# Nanobody design against a BspA family leucine-rich repeat surface protein

The target is a BspA family leucine-rich repeat surface protein from uncultured Brachyspira sp., possibly a single domain of it.

Target sequence: MEKEFKPKTREELEELVENESINLGDIDTSLITNMGKLFRGSNRKDFSGIETWDTSNVINMSEMFRKAENFNHNINSWDTSKVEFMDGMFQDAVNFNQPLDNWDTSHVMNMR

Starting nanobody, numbered sequentially along the chain: EVQLVESGGGLVQAGGSLRLSCVASGIISSKNLLAWYRQPPGNERDWVATIGSKYIHYADSVKGRFTVSRDNAKNTLYLQMNSLEPEDTATYYCWDFSRRIWGQGTLVTVSS

Predicted starting complex, target first:
Amino acid sequence: MEKEFKPKTREELEELVENESINLGDIDTSLITNMGKLFRGSNRKDFSGIETWDTSNVINMSEMFRKAENFNHNINSWDTSKVEFMDGMFQDAVNFNQPLDNWDTSHVMNMR
Amino acid sequence: EVQLVESGGGLVQAGGSLRLSCVASGIISSKNLLAWYRQPPGNERDWVATIGSKYIHYADSVKGRFTVSRDNAKNTLYLQMNSLEPEDTATYYCWDFSRRIWGQGTLVTVSS
Repeated sequence: MEKEFKPKTREELEELVENESINLGDIDTSLITNMGKLFRGSNRKDFSGIETWDTSNVINMSEMFRKAENFNHNINSWDTSKVEFMDGMFQDAVNFNQPLDNWDTSHVMNMR
Repeated sequence: EVQLVESGGGLVQAGGSLRLSCVASGIISSKNLLAWYRQPPGNERDWVATIGSKYIHYADSVKGRFTVSRDNAKNTLYLQMNSLEPEDTATYYCWDFSRRIWGQGTLVTVSS
């Protein structure tokens, strides 16, 4: 099923996620390789649909949810096999408590 | 209260062109994400195109034929429709994602 939004660049994705009227599940992320800091310090409260994101081409998730205090959504289904950077991904995401045991982190260079 | 008013619809022969306008009664800033939708007779409302400050995306059915644009100084959203086909017959609506408001629509009829 075609999703309503298909950002071609990191900058387009940033614009879409900053608009809290948009459900994250309506975004096709298949063209995106860089999600570093995407929700850093975000006050967003509703992360519904983010579990459906196609992360198979993502390289960078560094600080993606750093200080995203309302983030506690299950993302165990994400394909992390190409991710190289995850440092600080959940730093100060004080409410995050979800399993990540399905994640392939074999290519991650920095997990701090 | 902000209202959206579409105009520019009418009857056109296949292969022809029309330019639709959607004028907002309030300020449309560069951060507003705006869209065109259409409702063919007897059918559901379908997404056509979305435009933000950096984000632009078209439904596959109109890509290459339709161009969405905006003039923020005039609080106006445009849809240039070229190479029109009978399947493009619909009432066209503009939508503001941030305010979650619809226009009242403008009818486009494409005859063979």

All structures and binding effects here are a model's predictions, plausible at best, and none has been measured.

## G52T

With G52T in CDR2, the nanobody is expected to be a much weaker binder. G52 only grazes the target's helical residue E15, yet with threonine here the model cannot place the nanobody with confidence. A branched side chain probably needs room, or a backbone shape, that this spot does not allow. The starting design remains the template.

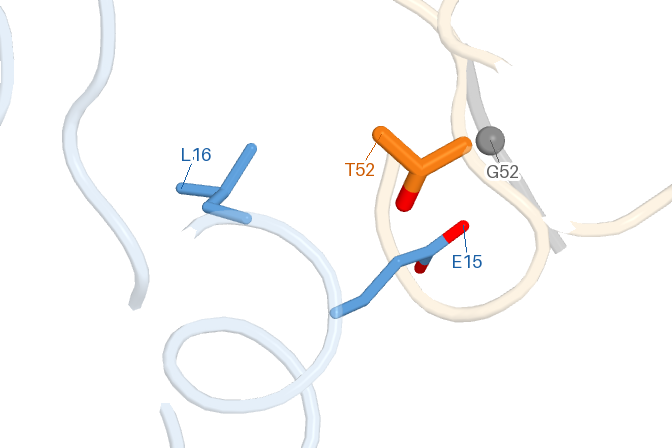
G52T laid onto the earlier pose near target E15 and L16, with the old side chain in gray, the new one in orange and target residues in blue. Here and below, any dashes link polar atoms that lie close in one sampled model; the text follows the consensus of the predictions, so the two can differ.

## T50R and F97V

The modelled interface improves with T50R in CDR2 and F97V in CDR3. T50 hardly reaches target F5, whereas the long, positive R50 packs against target E4 and F5, forms a salt bridge with E4 and hydrogen-bonds to its backbone. V97 gives up the packing of F97 on those two residues and its backbone hydrogen bond to target S21.

Elsewhere, binder Y37 loses its hydrogen bond to target E4, binder H57 eases off target K6, and a like-charge approach between binder D60 and target E2 disappears. Arginine seems to take over the target's acidic loop, though the gain belongs to the pair. This mutant becomes the template.

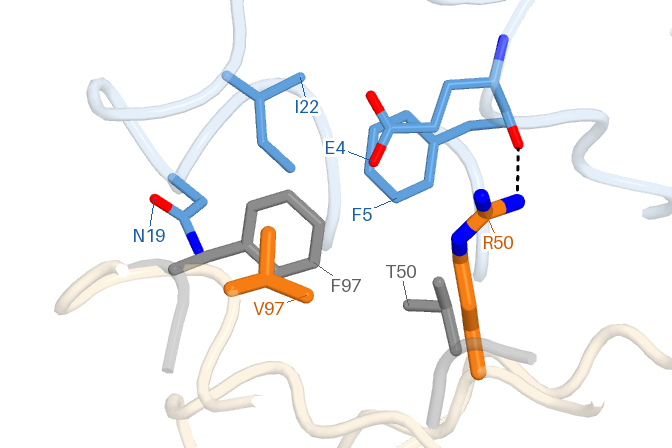
T50R and F97V with target E4, F5, N19 and I22.

## Y55T and V97S

Together, Y55T and V97S are expected to reduce affinity sharply, and no reliable pose emerges. In the template, Y55 in CDR2 packs against target F5, P7, E12 and L16. It also hydrogen-bonds to the backbone of target K6, while its own backbone bonds to target E15. Threonine is probably too short to span these residues. V97 makes only faint contacts, but its share of the loss cannot be separated.

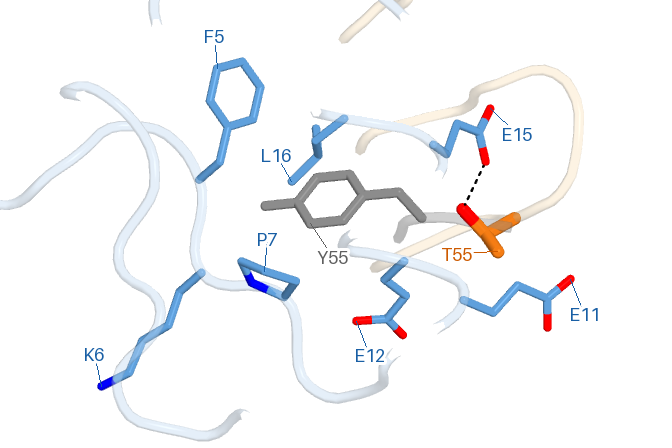
Y55T with target F5, K6, P7, E12, E15 and L16.

## L33H and Y55I

The mutant carrying L33H and Y55I is far inferior by the score and has no dependable pose. L33 in CDR1 rests on a hydrophobic patch formed by target F5, L16 and I22, which likely suits the more polar histidine poorly. Isoleucine keeps position 55 hydrophobic but lacks tyrosine's ring and hydroxyl. Either edit could be responsible.

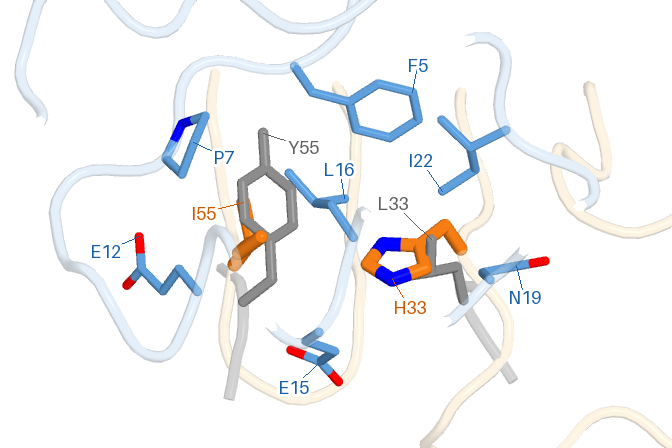
L33H and Y55I with target F5, P7, E12, L16 and I22.

## L33I and S98N

L33I in CDR1 and S98N in CDR3 make the modelled interaction stronger. I33 trades leucine's close packing for light contact with target F5, E15, L16, N19 and I22, keeping a hydrophobic side chain over the patch. N98 retains serine's hydrogen bond to target N19 and adds packing on target S21. The longer polar side chain may fit this loop better, but neither edit is tested alone. Both enter the template.

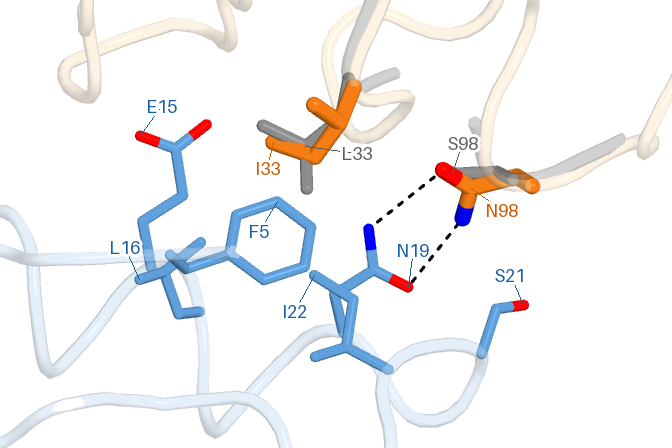
L33I and S98N with target F5, L16, N19, S21 and I22.

## H57N

H57N, in CDR2, is expected to enhance affinity. H57 packs against target K6, while the smaller N57 merely brushes target K6 and K8. The contacts do not explain the gain, although a compact amide may sit more easily beside two lysines. The template now includes N57.

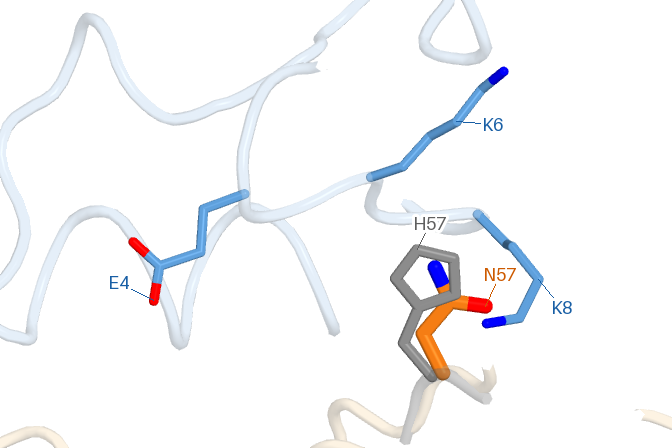
H57N with target E4, K6 and K8.

## K31Q and V97M

The modelled interface deteriorates badly with K31Q and V97M, leaving the pose uncertain. K31 in CDR1 bonds to target N19 through its backbone, which glutamine could in principle also do. V97 lies just within reach of target E4, F5 and I22. A longer methionine might crowd them, or losing the lysine's charge might matter against this acidic surface. The template is kept.

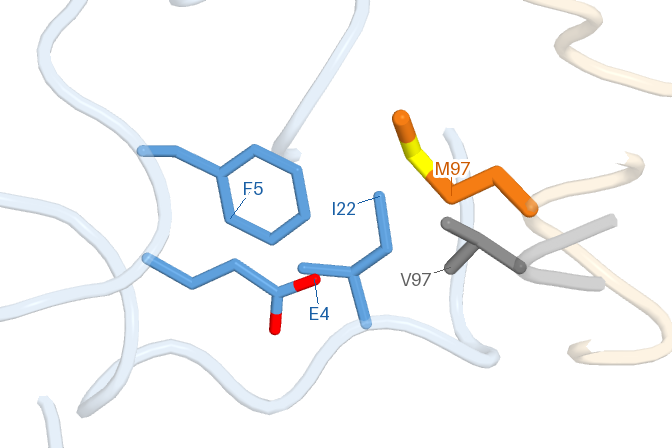
V97M with target E4, F5 and I22.

## R50Y and Y55E

R50Y with Y55E gives what is expected to be a far weaker binder, with no convincing placement on the target. Tyrosine cannot reproduce the salt bridge from R50 to target E4. Glutamate at 55 replaces the packing ring with a negative charge where target E12 and E15 lie close by. Both changes look chemically unfavorable.

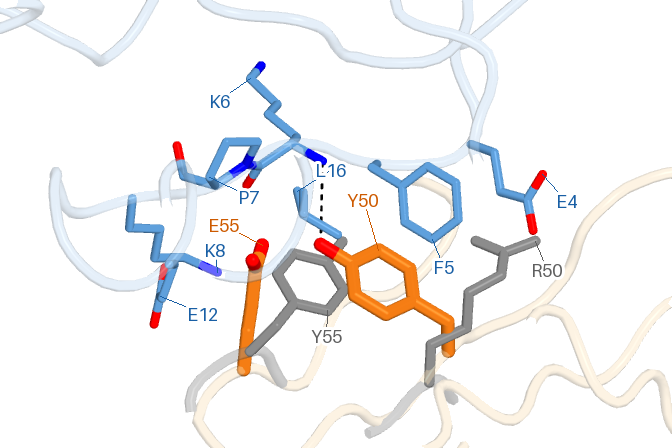
R50Y and Y55E with target E4, F5, P7, E12 and L16.

## Y55N

On its own, Y55N makes the modelled interaction much weaker, and the model finds no pose it trusts. Asparagine can form hydrogen bonds, but it offers little surface to target F5, P7 and L16 and probably cannot reach the target K6 backbone. This edit isolates Y55, and suggests that losing it could suffice to explain the earlier paired losses involving this position.

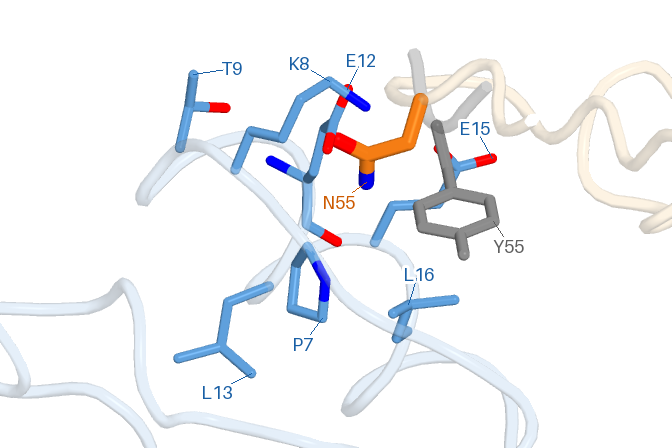
Y55N laid onto the earlier pose near target P7, E12, E15 and L16.

## S53D and K54R

S53D and K54R, both in CDR2, leave the score about level. Both positions keep their backbone hydrogen bonds to target E15, while D53 loses the side-chain bond that serine makes to it. Even an acid beside that glutamate is tolerated in this pair, suggesting that the backbone does much of the work. The template does not change.

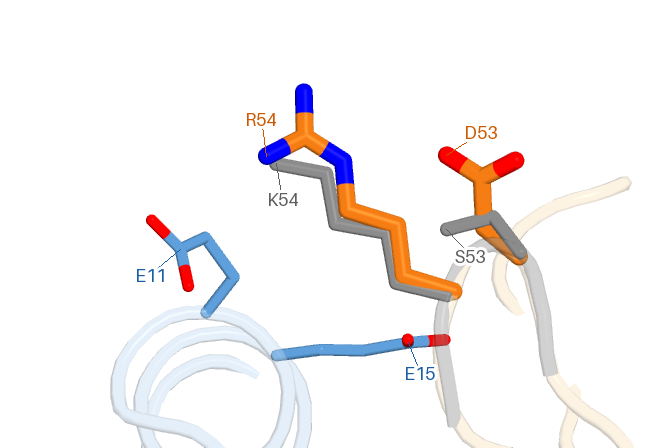
S53D and K54R with target E11 and E15.

## N32D and K54Y

The combination of N32D and K54Y is inferior by the score. Position 32 in CDR1 has no lasting target contact before or after. Y54 keeps the backbone bond to target E15 and adds packing on target E11 and E15, but binder S53 loses its side-chain bond. Both edits make the nanobody more negative against an acidic helix, which may outweigh the added packing. Neither is carried forward.

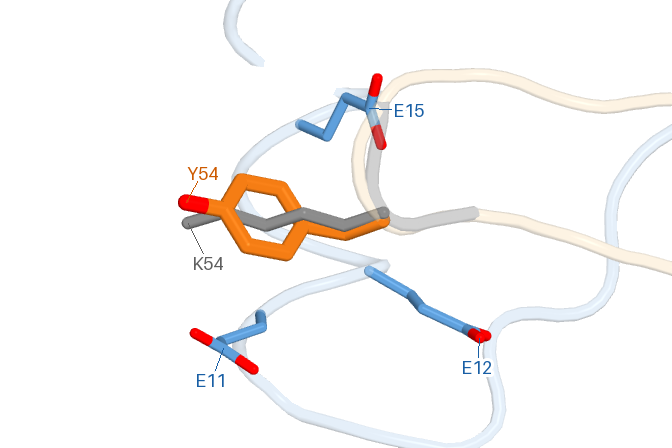
K54Y with target E11, E12 and E15.

## S53K and Y55F

A large drop in affinity is expected from S53K and Y55F. K53 retains only the backbone bond to target E15. F55 packs on target E12, E15 and L16, but loses the packing on F5 and P7 and the hydrogen bonds to K6 and E15.

The binder also loses the R50 salt bridge and the backbone bonds from K31 to target N19 and from I56 to target K8. Binder K63 approaches the like-charged target K8, and new packing by V97 on target F5 and I22 does not compensate. The tyrosine hydroxyl may help seat the whole loop, though K53 could contribute to the loss.

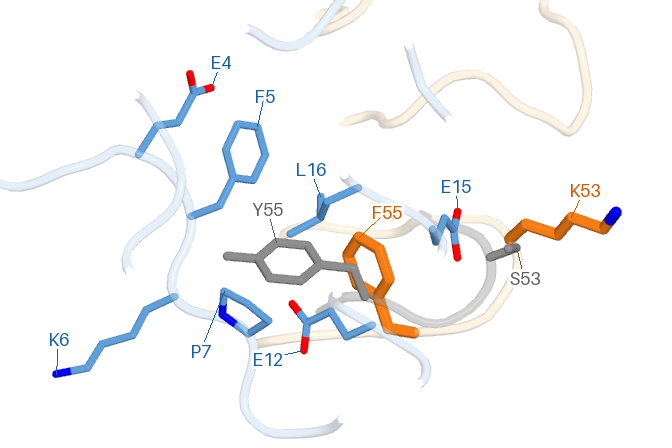
S53K and Y55F with target F5, K6, P7, E12, E15 and L16.

## I33P and N57L

With I33P and N57L, the modelled interface deteriorates severely and no pose is well supported. Proline removes a backbone hydrogen-bond donor and may distort CDR1 over the hydrophobic patch. Leucine puts a nonpolar group where N57 lightly meets target K6 and K8. The two effects cannot be told apart.

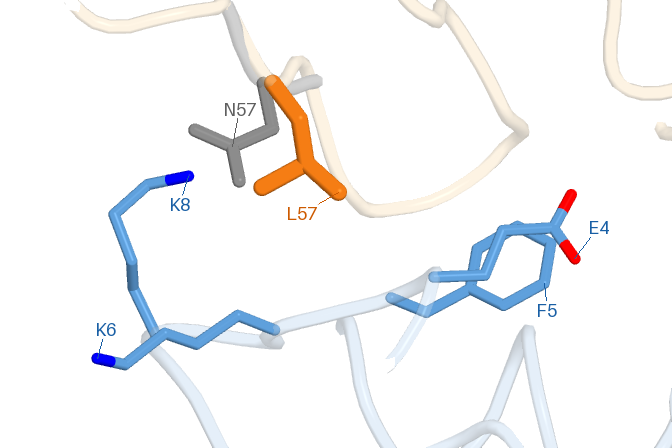
N57L laid onto the earlier pose near target E4, F5, K6 and K8.

## R50K and Y55F

The R50K and Y55F mutant is expected to be a much weaker binder. K50 still bonds to the backbone of target E4 but loses the salt bridge and the packing on target E4 and F5. F55 again packs only on target E12, E15 and L16. Binder K31 and I56 again lose their backbone bonds, while K54 gains packing on target E15. The same pattern with a different partner edit points toward the missing hydroxyl, without clearing K50.

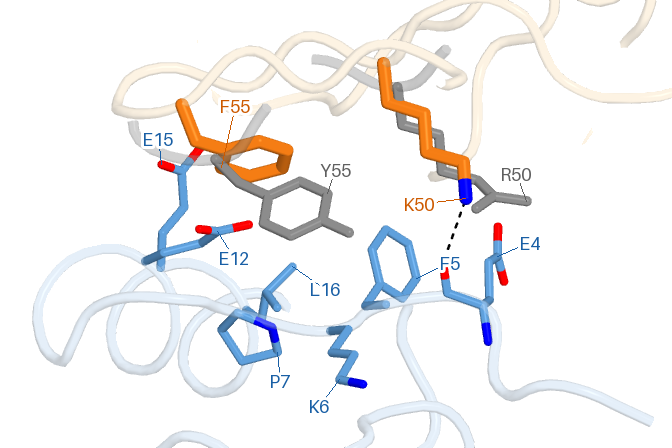
R50K and Y55F with target E4, F5, K6, P7, E12 and L16.

## S53H

S53H alone is far inferior by the score. H53 keeps the backbone bond to target E15 and loses the side-chain bond. Since the D53 mutant loses that bond too without a penalty, the contacts do not fully account for the drop. Bulk is a plausible cause, which would also fit the K53 mutant.

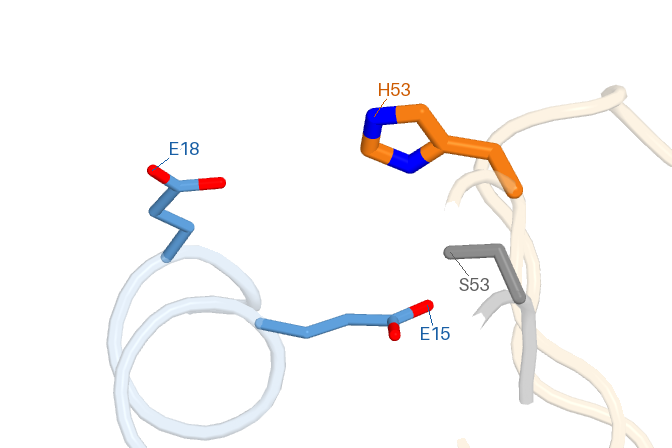
S53H with target E15 and E18.

## K54Y and Y55Q

The modelled interaction gets far weaker with K54Y and Y55Q, and the nanobody has no credible pose. Y54 removes a positive charge beside the acidic helix, and Q55 gives up the ring that lies on target F5, P7, E12 and L16. An aromatic residue one position earlier apparently cannot stand in for Y55.

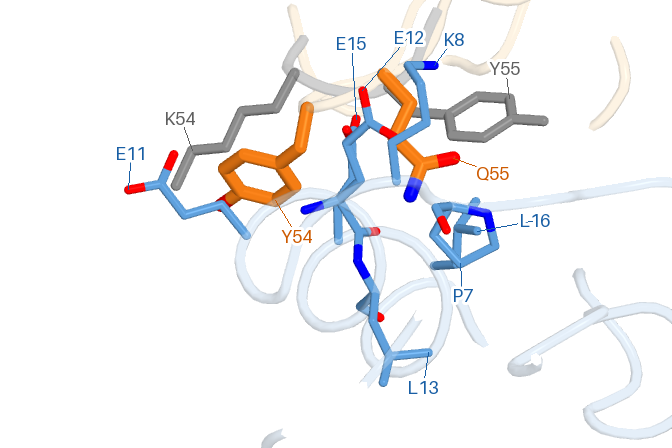
K54Y and Y55Q laid onto the earlier pose near target P7, E11, E12, E15 and L16.

## I33N

The single edit I33N is expected to reduce affinity greatly, leaving the binding pose unresolved. I33 touches the target only lightly, but its neighbors there include the nonpolar F5, L16 and I22. Burying an amide against them is probably costly, consistent with the earlier H33 mutant. Even a light contact can demand the appropriate chemistry.

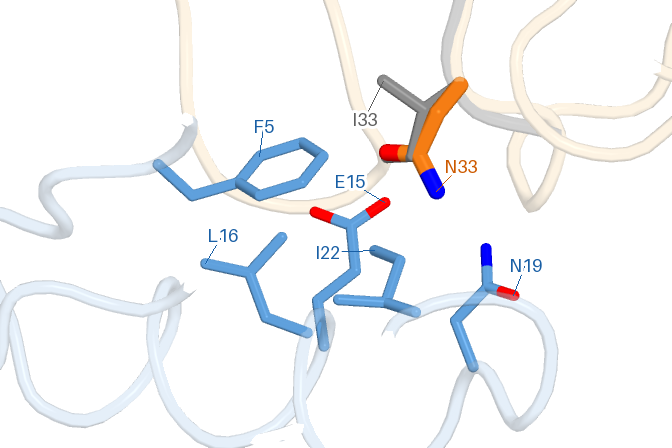
I33N laid onto the earlier pose near target F5, L16, N19 and I22.

## G52V and S53K

G52V and S53K yield a mutant that is markedly inferior by the score, and it adopts a different pose. Both positions leave target E15. V52 packs on target F5, while K53 packs on target E4 and F5, forms a salt bridge with E4 and bonds to its backbone, as R50 does in the template. Larger side chains presumably push CDR2 off the helix, and the new contacts do not repay the move.

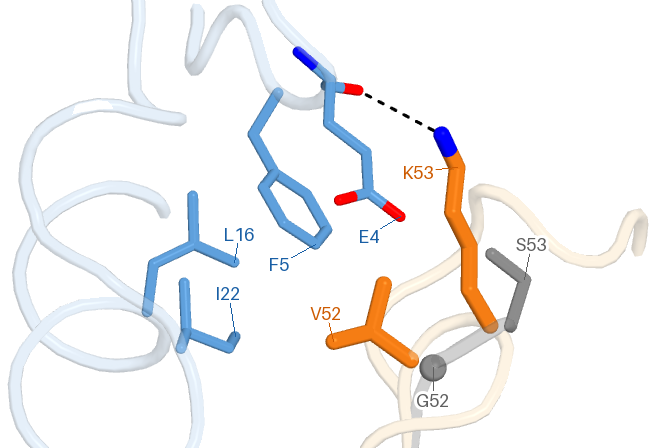
G52V and S53K with target E4, F5, L16 and I22, with the old binder laid onto the new pose.

## K54N and I56Y

Expected affinity is essentially unchanged by K54N and I56Y in CDR2. N54 keeps the backbone bond to target E15 and adds a hydrogen bond and packing with target E11. Y56 keeps the backbone bond to target K8 and now packs on it, while binder S53 loses its side-chain bond to E15. The added contacts bring no net gain, so the template stays.

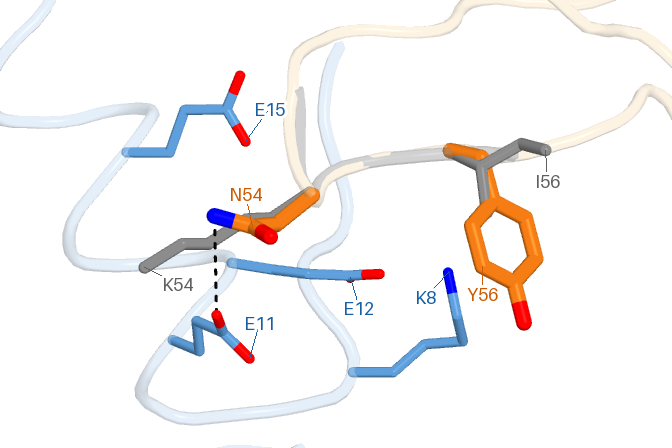
K54N and I56Y with target K8, E11, E12 and E15.

## The resulting design

The best design carries L33I, T50R, H57N, F97V and S98N. It is expected to be a much stronger binder than the starting nanobody, and its interface is modelled with confidence.

Final sequence: EVQLVESGGGLVQAGGSLRLSCVASGIISSKNILAWYRQPPGNERDWVARIGSKYINYADSVKGRFTVSRDNAKNTLYLQMNSLEPEDTATYYCWDVNRRIWGQGTLVTVSS

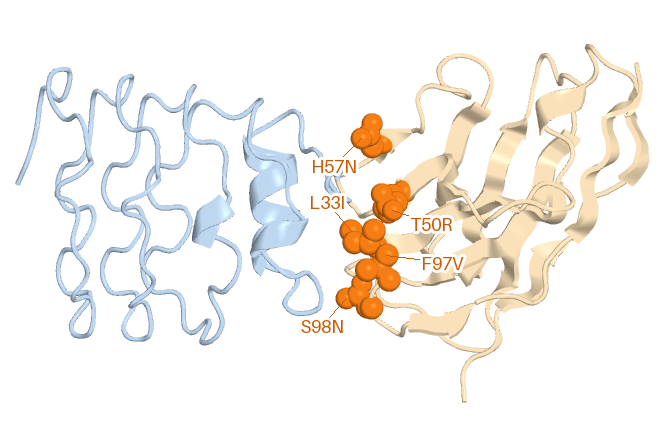
The whole final complex, with the target in pale blue, the binder in pale orange and side chains that differ from the start as orange spheres.

## What this target wants

The predictions favor an interface built on CDR2. Tyrosine at binder position 55 bridges target F5, P7, E12 and L16 and bonds to the K6 backbone. Every mutant that replaces it fares far worse, including both with phenylalanine. Arginine at 50 suits the target's acidic E4 and neighboring F5. Glycine at 52 and a small residue at 53, preferably serine, appear to let the backbone of binder residues 53 to 55 bond to target E15. Positions 54 and 56 interact through their backbones and seem more permissive.

Around this core, the models favor an aliphatic residue at 33 over target F5, L16 and I22, and asparagine at 57 beside the target's lysines. The best design also has valine at 97, asparagine at 98 against target N19 and S21, and K31 bonded to N19, though none of these is tested alone. The predictions argue against bulk at 52 or 53, polar residues at 33 and any replacement of Y55, and they give no reason to add contacts for their own sake.